Mutating an antibody Fv against an SRPBCC domain-containing protein

The target was an SRPBCC domain-containing protein from Bacteroidota, or possibly one domain of it: MKTQEITESTATESFEYSFESSKSPEEVFQVLMEIDQWWSGLHGETIAGESQKLNDEFAFRAGKGAHYSKQKLIEFLPNKRIGWQVLESNLSFLKDSSEWTDTKIGFDISEKEHGTLVTFTHEGLVPQFECYTSCAGAWTKYMENLEEKLT

The starting Fv, with its heavy (H:) and light (L:) chains each numbered sequentially, was: VH: EVQLVESGGALVQPGRSLRLSCAASGFTFSESNMHWVRQAPGKGLEWVSGIHYIRGRTGYADSVKGRFTISRDNAKNSLYLQVNSLRAEDTALYYCVKRVRFRVLGSDEPVEVQYWGQGTLVTVSS VL: DIVMTQFPLSLPVTPGEPASISCRSSQSLQSGNGKISLDWYLQKPGQSPQLLIYLASNRSSGVPDRFSGSGSGTDFTLKISRVEAEDVGVYYCMQRYGPYTFGQGTRLEIK

Structure prediction before any mutation:
């Protein structure tokens, strides 16, 4: 599959990935509170800091320094929602290395009749971003691994 | 109550320019994604442009790319569409649209709703 | 752009009977994660459009459960299990996989 050109006419939909889990909302939430349970295992990631209560901050590094970002926990609804705002970013391979700054990362957890619906969103990560293809691809692989862990 | 009020539509000759406005109230405008959608008389719907509230990224339909510019002023709770080099096929009712996704208390699923203004009419005629 | 084709373009219906509207896209609207980027709208006479169904099958707030959406890939269907007089109007499908495009519309009328 050749890479398709992203044009200015592309819609402004943020990246999203959903899956159903056989785990309870409580079990899902506990996994998501541990950043290294879902944001690791692919690109030599290191995580420094905490994400256990509102306003906790953690730094994420990957790709031998190609990616740095710092997240603040801004939404914390046990068993329903966990979300962070990106406070700082340096994606060294981009013309605008701070492209992730101000964007939001989060999970919504919903109980379904036969399981739990988990929805990951990177709000503001839209096709017009220089990194979109690579960032969406990386997120897709992280979320596929998380889906396998929680199924 | 969410309200979207469009203005700036007019009867103009081909090649002229207009600036369409949408005054927003009843929600936090600075945290909202906004769009323009148009409808030619007696015809269907056509998306024109959208703008994301995070970092202001924009998208345009091919039919208007290079001629139209979407913008926002969060201090004035206003969305704009600068429409340049107008053509007869740009004749339409132009709607301001807000898309929202939220979680309803007691529901397992997020809900998506949209709010549409009443539109402002642009007529391009010789 | 992705072309959206609706069938039928005109749909006269007897009140209380079911109705079905088809929408076909020129390419798949299903992303690698299974998300289906298709919405349905109703424009009642003299009104602005309103969202009925998002992401192929989810009803928007306040939409009666007689409306349902289904489909995958390139083929999608909106069904109304029992048509009521208030359902009159023009129905549009829309894709948001790429730059948004609408179908040409299906006019539903009571006969």
């Amino acid at each position: 599959m050749k890479t398709q050109e992203i044009t200015e006419s592309t819609a402004t939909e943020s990246f999203e990935y959903s899956f159903e889990s056989s785990k309870s909302p409580e079990e899902v939430f506990q996994v998501l509170m541990e950043i290294d349970q879902w944001w690791s295992g692919l690109h030599g990631e290191t995580i420094a800091g905490e994400s256990q209560k509102l306003n906790d901050e953690f730094a994420f590094r990957a790709g031998k320094g190609a990616h740095y970002s710092k997240q603040k926990l801004i939404e914390f609804l046990p068993n329903k929602r966990i979300g962070w705002q990106v406070l700082e970013s340096n994606l060294s391979f981009l013309k605008d290395s701070s492209e992730w700054t101000d964007t939001k990362i989060g999970f919504d957890i919903s109980e379904k009749e036969h399981g739990t619906l988990v929805t990951f969103t990177h709000e503001g990560l839209v096709p017009q971003f220089e990194c979109y293809t690579s960032c969406a691809g990386a997120w897709t692989k992280y979320m596929e691994n998380l889906e396998e862990k929680l199924t | 109550e969410v309200q979207l009020v469009e203005s700036g539509g007019a009867l103009v000759q081909p090649g002229r320019s207009l600036r369409l406005s949408c005054a927003a109230s009843g929600f936090t405008f600075s945290e909202s994604n906004m769009h323009w959608v148009r409808q030619a008389p007696g015809k269907g719907l056509e998306w024109v442009s959208g703008i994301h509230y995070i970092r202001g990224r924009t998208g345009y339909a091919d039919s208007v790319k290079g001629r139209f510019t979407i913008s926002r002023d969060n201090a004035k709770n206003s969305l704009y569409l600068q429409v340049n080099s107008l053509r007869a096929e740009d004749t339409a009712l132009y709607y301001c649209v807000k898309r929202v996704r939220f979680r309803v208390l007691g529901s397992d699923e997020p809900v998506e709703v949209q709010y549409w203004g009443q539109g402002t009419l642009v007529t391009v005629s010789s | 752009d992705i072309v959206m084709t609706q069938f039928p373009l005109s749909l006269p219906v007897t009140p209380g009977e079911p109705a079905s509207i088809s929408c076909r896209s020129s390419q798949s609207l299903q992303s690698g994660n299974g998300k289906i980027s298709l919405d349905w709208y109703l424009q009642k006479p003299g009104q602005s459009p309103q969202l009925l169904i998002y992401l192929a099958s989810n009803r928007s707030s306040g939409v009666p459960d007689r409306f349902s959406g289904s489909g995958s890939g390139t083929d999608f269907t909106l069904k109304i299990s029992r048509v009521e007089a208030e359902d009159v109007g023009v129905y549009y499908c829309m894709q948001r996989y790429g730059p948004y495009t609408f179908g040409q519309g299906t006019r539903l009328e009571i006969k």

All structures and effects on binding were computed, not measured.

The first step changed Y to S at position L:100, in CDR-L3, and the predicted effect was negative. The tyrosine had made a hydrogen bond to the target's E13, and with serine the antibody could not be placed reliably. Serine also has a hydroxyl but probably holds it too close to the backbone to reach that glutamate.

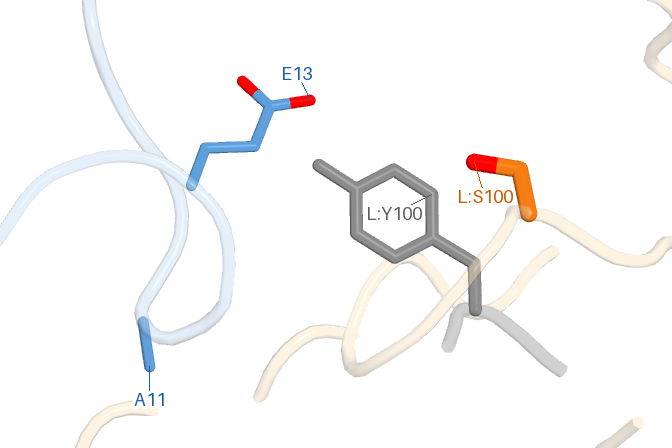
Y to S at position L:100 near target A11 and E13, with the old side chain gray, the new one orange and target residues blue. Throughout, dashed lines are the polar contacts of just the one model drawn; the text goes by what most predictions agree on, which may be fewer bonds.

Step 2 changed H to N at position H:35, in CDR-H1, which was predicted to be beneficial. The histidine had only grazed target T12, and the asparagine made no lasting contact. However, the pose shifted: H:H52 packed against T12, while H:R55 and H:R103 gained hydrogen bonds to the target backbone at S98 and K80, respectively. The smaller residue may have helped indirectly, by letting the loops settle differently. This variant became the best design so far.

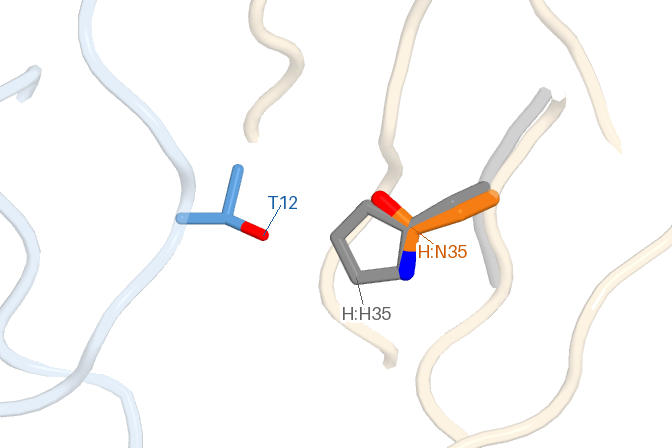
H to N at position H:35, beside target T12.

Step 3 changed R to K at position H:103, in CDR-H3, and the result was far inferior by the score. In a shifted pose, lysine kept the backbone hydrogen bond to target K80 and added one to I109, but lost the salt bridge to target D108. Positive charge alone was apparently insufficient, perhaps because arginine's broad guanidinium group can engage a carboxylate and the backbone at once. The arginine stayed.

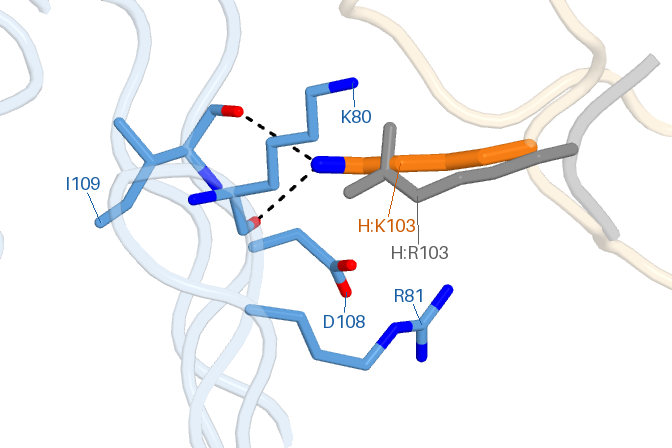
R to K at position H:103, with target K80, R81, D108 and I109.

In step 4, R to Y at position H:101, also in CDR-H3, was expected to hurt greatly and was discarded. The arginine had formed a salt bridge with target E16, and the variant had no dependable pose. An uncharged tyrosine cannot supply that ion pair, which probably explains the loss.

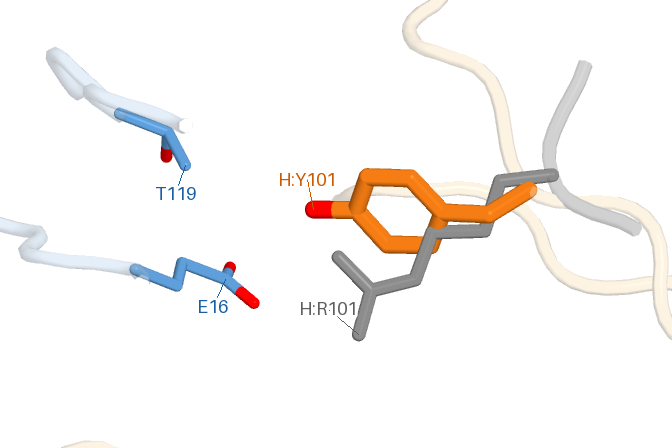
R to Y at position H:101, overlaid on the earlier pose near target E16 and T119.

Step 5 combined T to S at position H:58, in CDR-H2, with R to Y at position L:96, in CDR-L3. The predicted effect was strongly negative. The backbone hydrogen bond from H:58 to target Q128 gave way to a glancing contact with F129, and L:96 traded its salt bridge with E13 for a faint touch on P127. As the pose moved, H:H52 lost its hold on T12 and S14, and H:I54 left G124. Removing a charged partner of E13 is a plausible cause, but neither mutation was tested alone, and both were dropped.

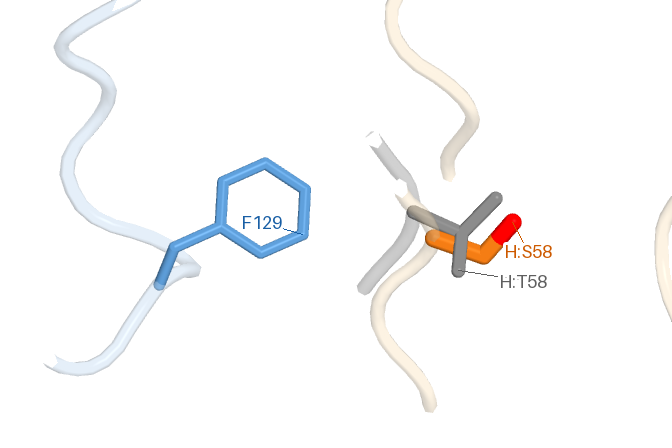
T to S at position H:58 near target F129, with the old binder overlaid on the new pose.

Step 6 changed G to E at position H:50 and I to Y at position H:51, both in CDR-H2. The pair was predicted to be highly deleterious and was rejected. Both original residues had lightly touched target T12, and no credible pose emerged after the change. The added bulk may have crowded the base of the loop, or the new negative charge may have been unwelcome near target E13.

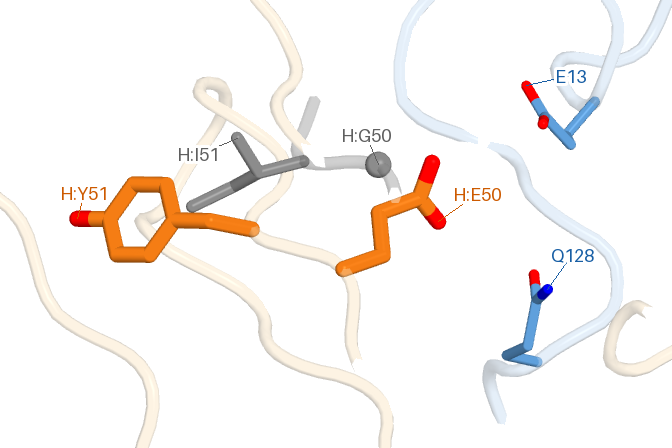
G to E at position H:50 and I to Y at position H:51, with target E13 and Q128.

Step 7 paired Y to W at position H:53, in CDR-H2, with R to N at position H:99, in CDR-H3. This variant was far inferior by the score and was set aside. H:Y53 had hydrogen-bonded to target K104 and E123, and H:R99 had formed a salt bridge with E13; the variant could not be positioned with confidence. Tryptophan lacks a hydroxyl that can both donate and accept hydrogen bonds, and asparagine is short and neutral, so either mutation could have been responsible.

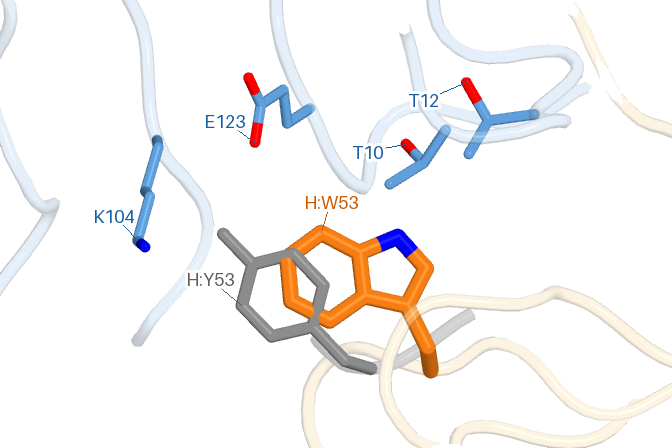
Y to W at position H:53, with target T10, T12, K104 and E123.

Step 8 changed Y to F at position L:100, with a large negative predicted effect. The ring still packed against target E13, but the hydrogen bond and the packing on A11 disappeared. The pose shifted, costing H:H52 its contacts with T12 and S14 and H:Y53 its bond to K104. Together with the serine result, this suggested that the position needs both the hydroxyl and the ring that extends it toward E13. Tyrosine was retained.

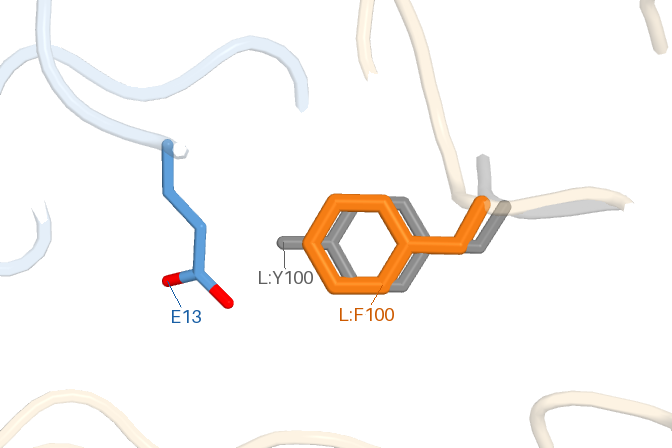
Y to F at position L:100 beside target E13, with the old binder overlaid on the new pose.

In step 9, R to N at position H:57, in CDR-H2, came with R to N at position L:96. Together they were expected to hurt badly, and neither was kept. H:R57 had formed a salt bridge with target E99 and lain against V126, Q128 and F129, while L:R96 had paired with E13. The variant gave no trustworthy pose. Asparagine offers neither the charge nor the reach of arginine, though the cost could not be divided between the two sites.

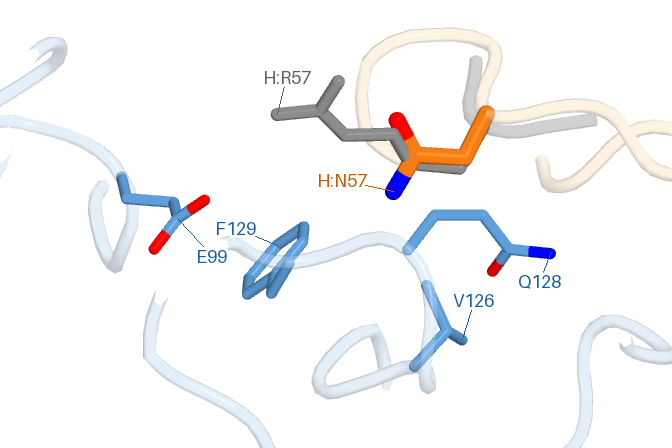
R to N at position H:57, overlaid on the earlier pose near target E99, V126, Q128 and F129.

Step 10 changed R to K at position H:57 and F to V at position H:102, in CDR-H3. The predicted effect was positive, making this the best design so far. Lysine gave up the salt bridge to target E99 but still packed against V126, Q128 and F129, suggesting that a long side chain mattered more here than that ion pair. H:102 had no stable target contact before or after. In the shifted pose, L:K35 gained a salt bridge with E16, while H:H52 left T12 and H:R103 lost its bond to K80. These mixed changes did not clearly explain the gain or assign it to either mutation.

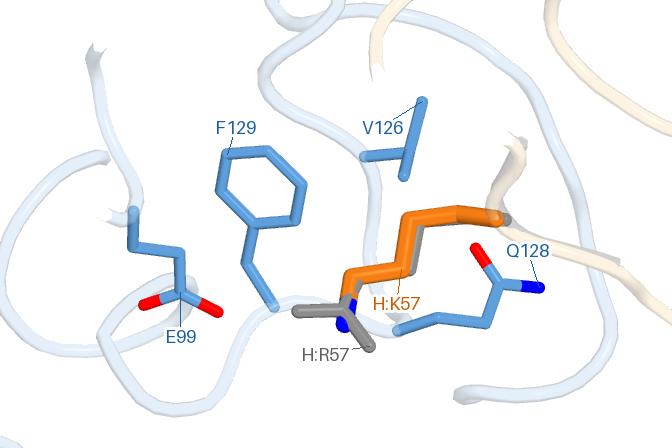
R to K at position H:57, with target E99, V126, Q128 and F129.

Step 11 combined L to I at position H:105, in CDR-H3, with G to K at position L:32, in CDR-L1. The variant was superior by the score, and both mutations were carried forward. H:105 made no persistent contact in either form, and the new lysine only brushed target Y17 and T140. The pose moved again, returning H:H52 to T12 and bringing H:R55 against F129. The benefit may therefore have come from a better fit of existing contacts, with neither mutation's share established.

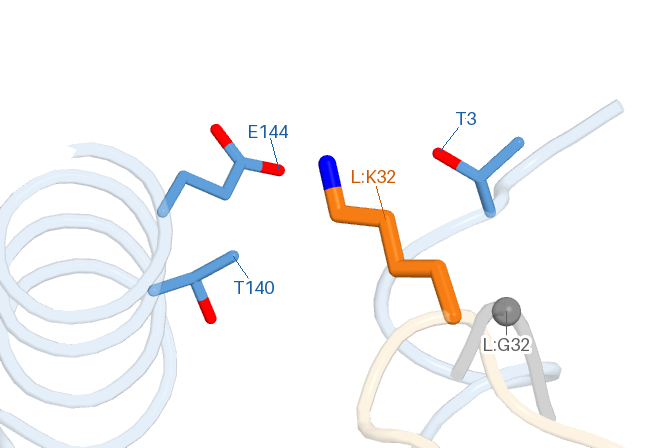
G to K at position L:32, with target T3, T140 and E144.

Step 12 changed R to Y at position H:55, in CDR-H2, and Y to F at position L:97, in CDR-L3. This was predicted to be strongly deleterious and was abandoned. H:R55 had formed a salt bridge with target D96, hydrogen-bonded to the backbone of S98, E99 and T101, and packed against E99 and F129. L:Y97 had no regular target contact. The variant's pose was unresolved, but the arginine seems the likelier loss, since tyrosine has neither its charge nor its several hydrogen-bond donors.

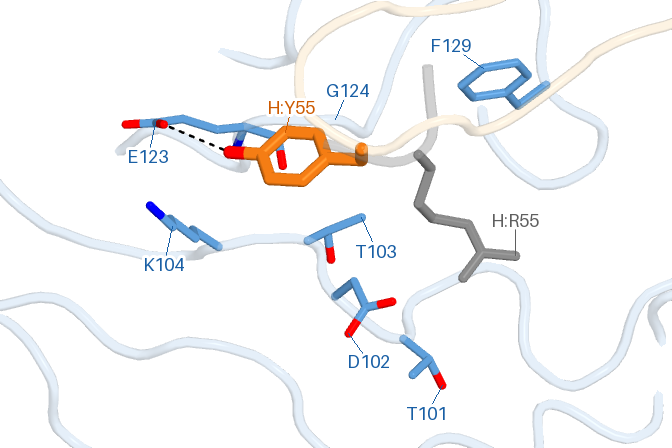
R to Y at position H:55, with target residues including T101, D102, E123 and F129.

Step 13 paired T to L at position H:58 with Y to M at position L:100, giving a design far inferior by the score. The threonine's faint contacts were replaced by a backbone hydrogen bond to target Q128, but methionine lost the hold on E13 and scarcely reached A11. With the shift in pose, H:H52 left E123 and L:P99 left T10. The outcome was consistent with a need for tyrosine at L:100, although the leucine may have contributed. Both mutations were discarded.

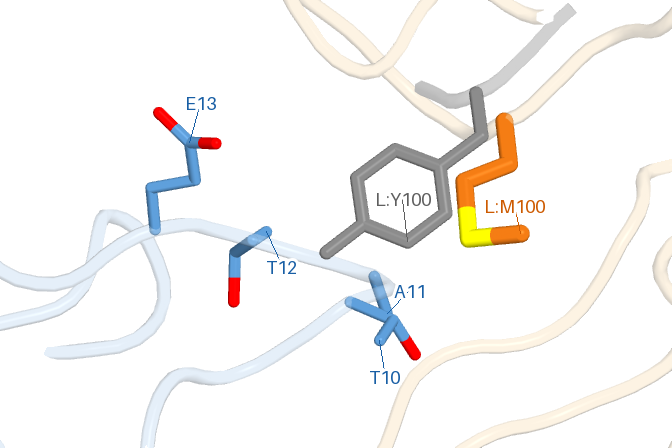
Y to M at position L:100, with target T10, A11, T12 and E13.

Step 14 changed K back to R at position H:57 and Y to F at position L:100. The combination was expected to hurt severely and was not adopted. Arginine recovered the salt bridge to target E99 but stopped packing against V126 and Q128, and phenylalanine barely met E13. The pose shifted, separating H:H52 from E123 and H:R55 from F129. Because the phenylalanine had been damaging alone in step 8, this result could not show that arginine itself was inferior at H:57.

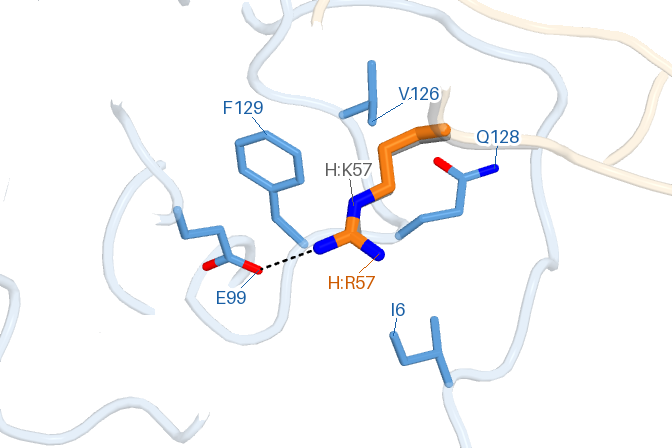
K to R at position H:57, with target I6, E99, V126, Q128 and F129.

The best design overall came from step 11 and carried the mutations to H:N35, H:K57, H:V102, H:I105 and L:K32. It was far superior to the start by the score, with moderate confidence in its modelled interface.

Its sequence was: VH: EVQLVESGGALVQPGRSLRLSCAASGFTFSESNMNWVRQAPGKGLEWVSGIHYIRGKTGYADSVKGRFTISRDNAKNSLYLQVNSLRAEDTALYYCVKRVRVRVIGSDEPVEVQYWGQGTLVTVSS VL: DIVMTQFPLSLPVTPGEPASISCRSSQSLQSKNGKISLDWYLQKPGQSPQLLIYLASNRSSGVPDRFSGSGSGTDFTLKISRVEAEDVGVYYCMQRYGPYTFGQGTRLEIK

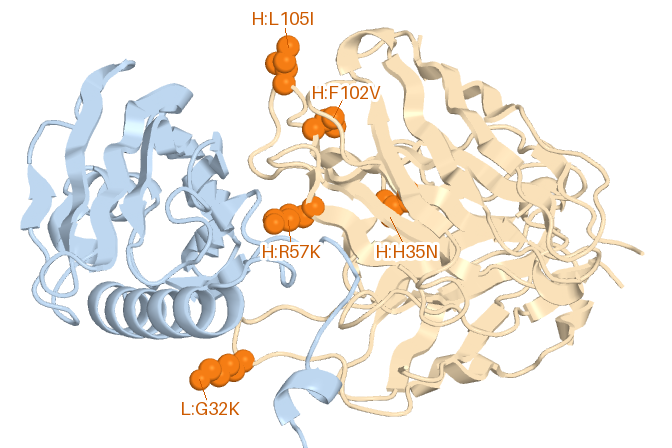
The final complex, with the target pale blue, the binder pale orange and the side chains that differ from the start as orange spheres.

The predictions favored a binder that met this target's acidic residues with long, positively charged side chains. H:R99, L:R96 and L:K35 gathered around E13, H:R101 paired with E16, H:R103 with D108, and H:R55 with D96. They also favored tyrosine at L:100, where every replacement fared worse, probably because its hydroxyl reached E13. CDR-H2 carried much of the remaining interface: H:H52 bonded to S14, H:Y53 bonded to K104 and E123, H:I54 packed against D102, T103, E123 and G124, and a long side chain at H:57 lay along V126, Q128 and F129.

The predictions argued against neutralizing those arginines or placing bulk and negative charge at H:50 and H:51, although much of that evidence came from paired mutations. Even seemingly conservative changes, lysine at H:103 and phenylalanine at L:100, were best avoided. The modelled gains came from steps that preserved the main polar anchors and altered residues with little direct contact, or kept the existing packing, as at H:57.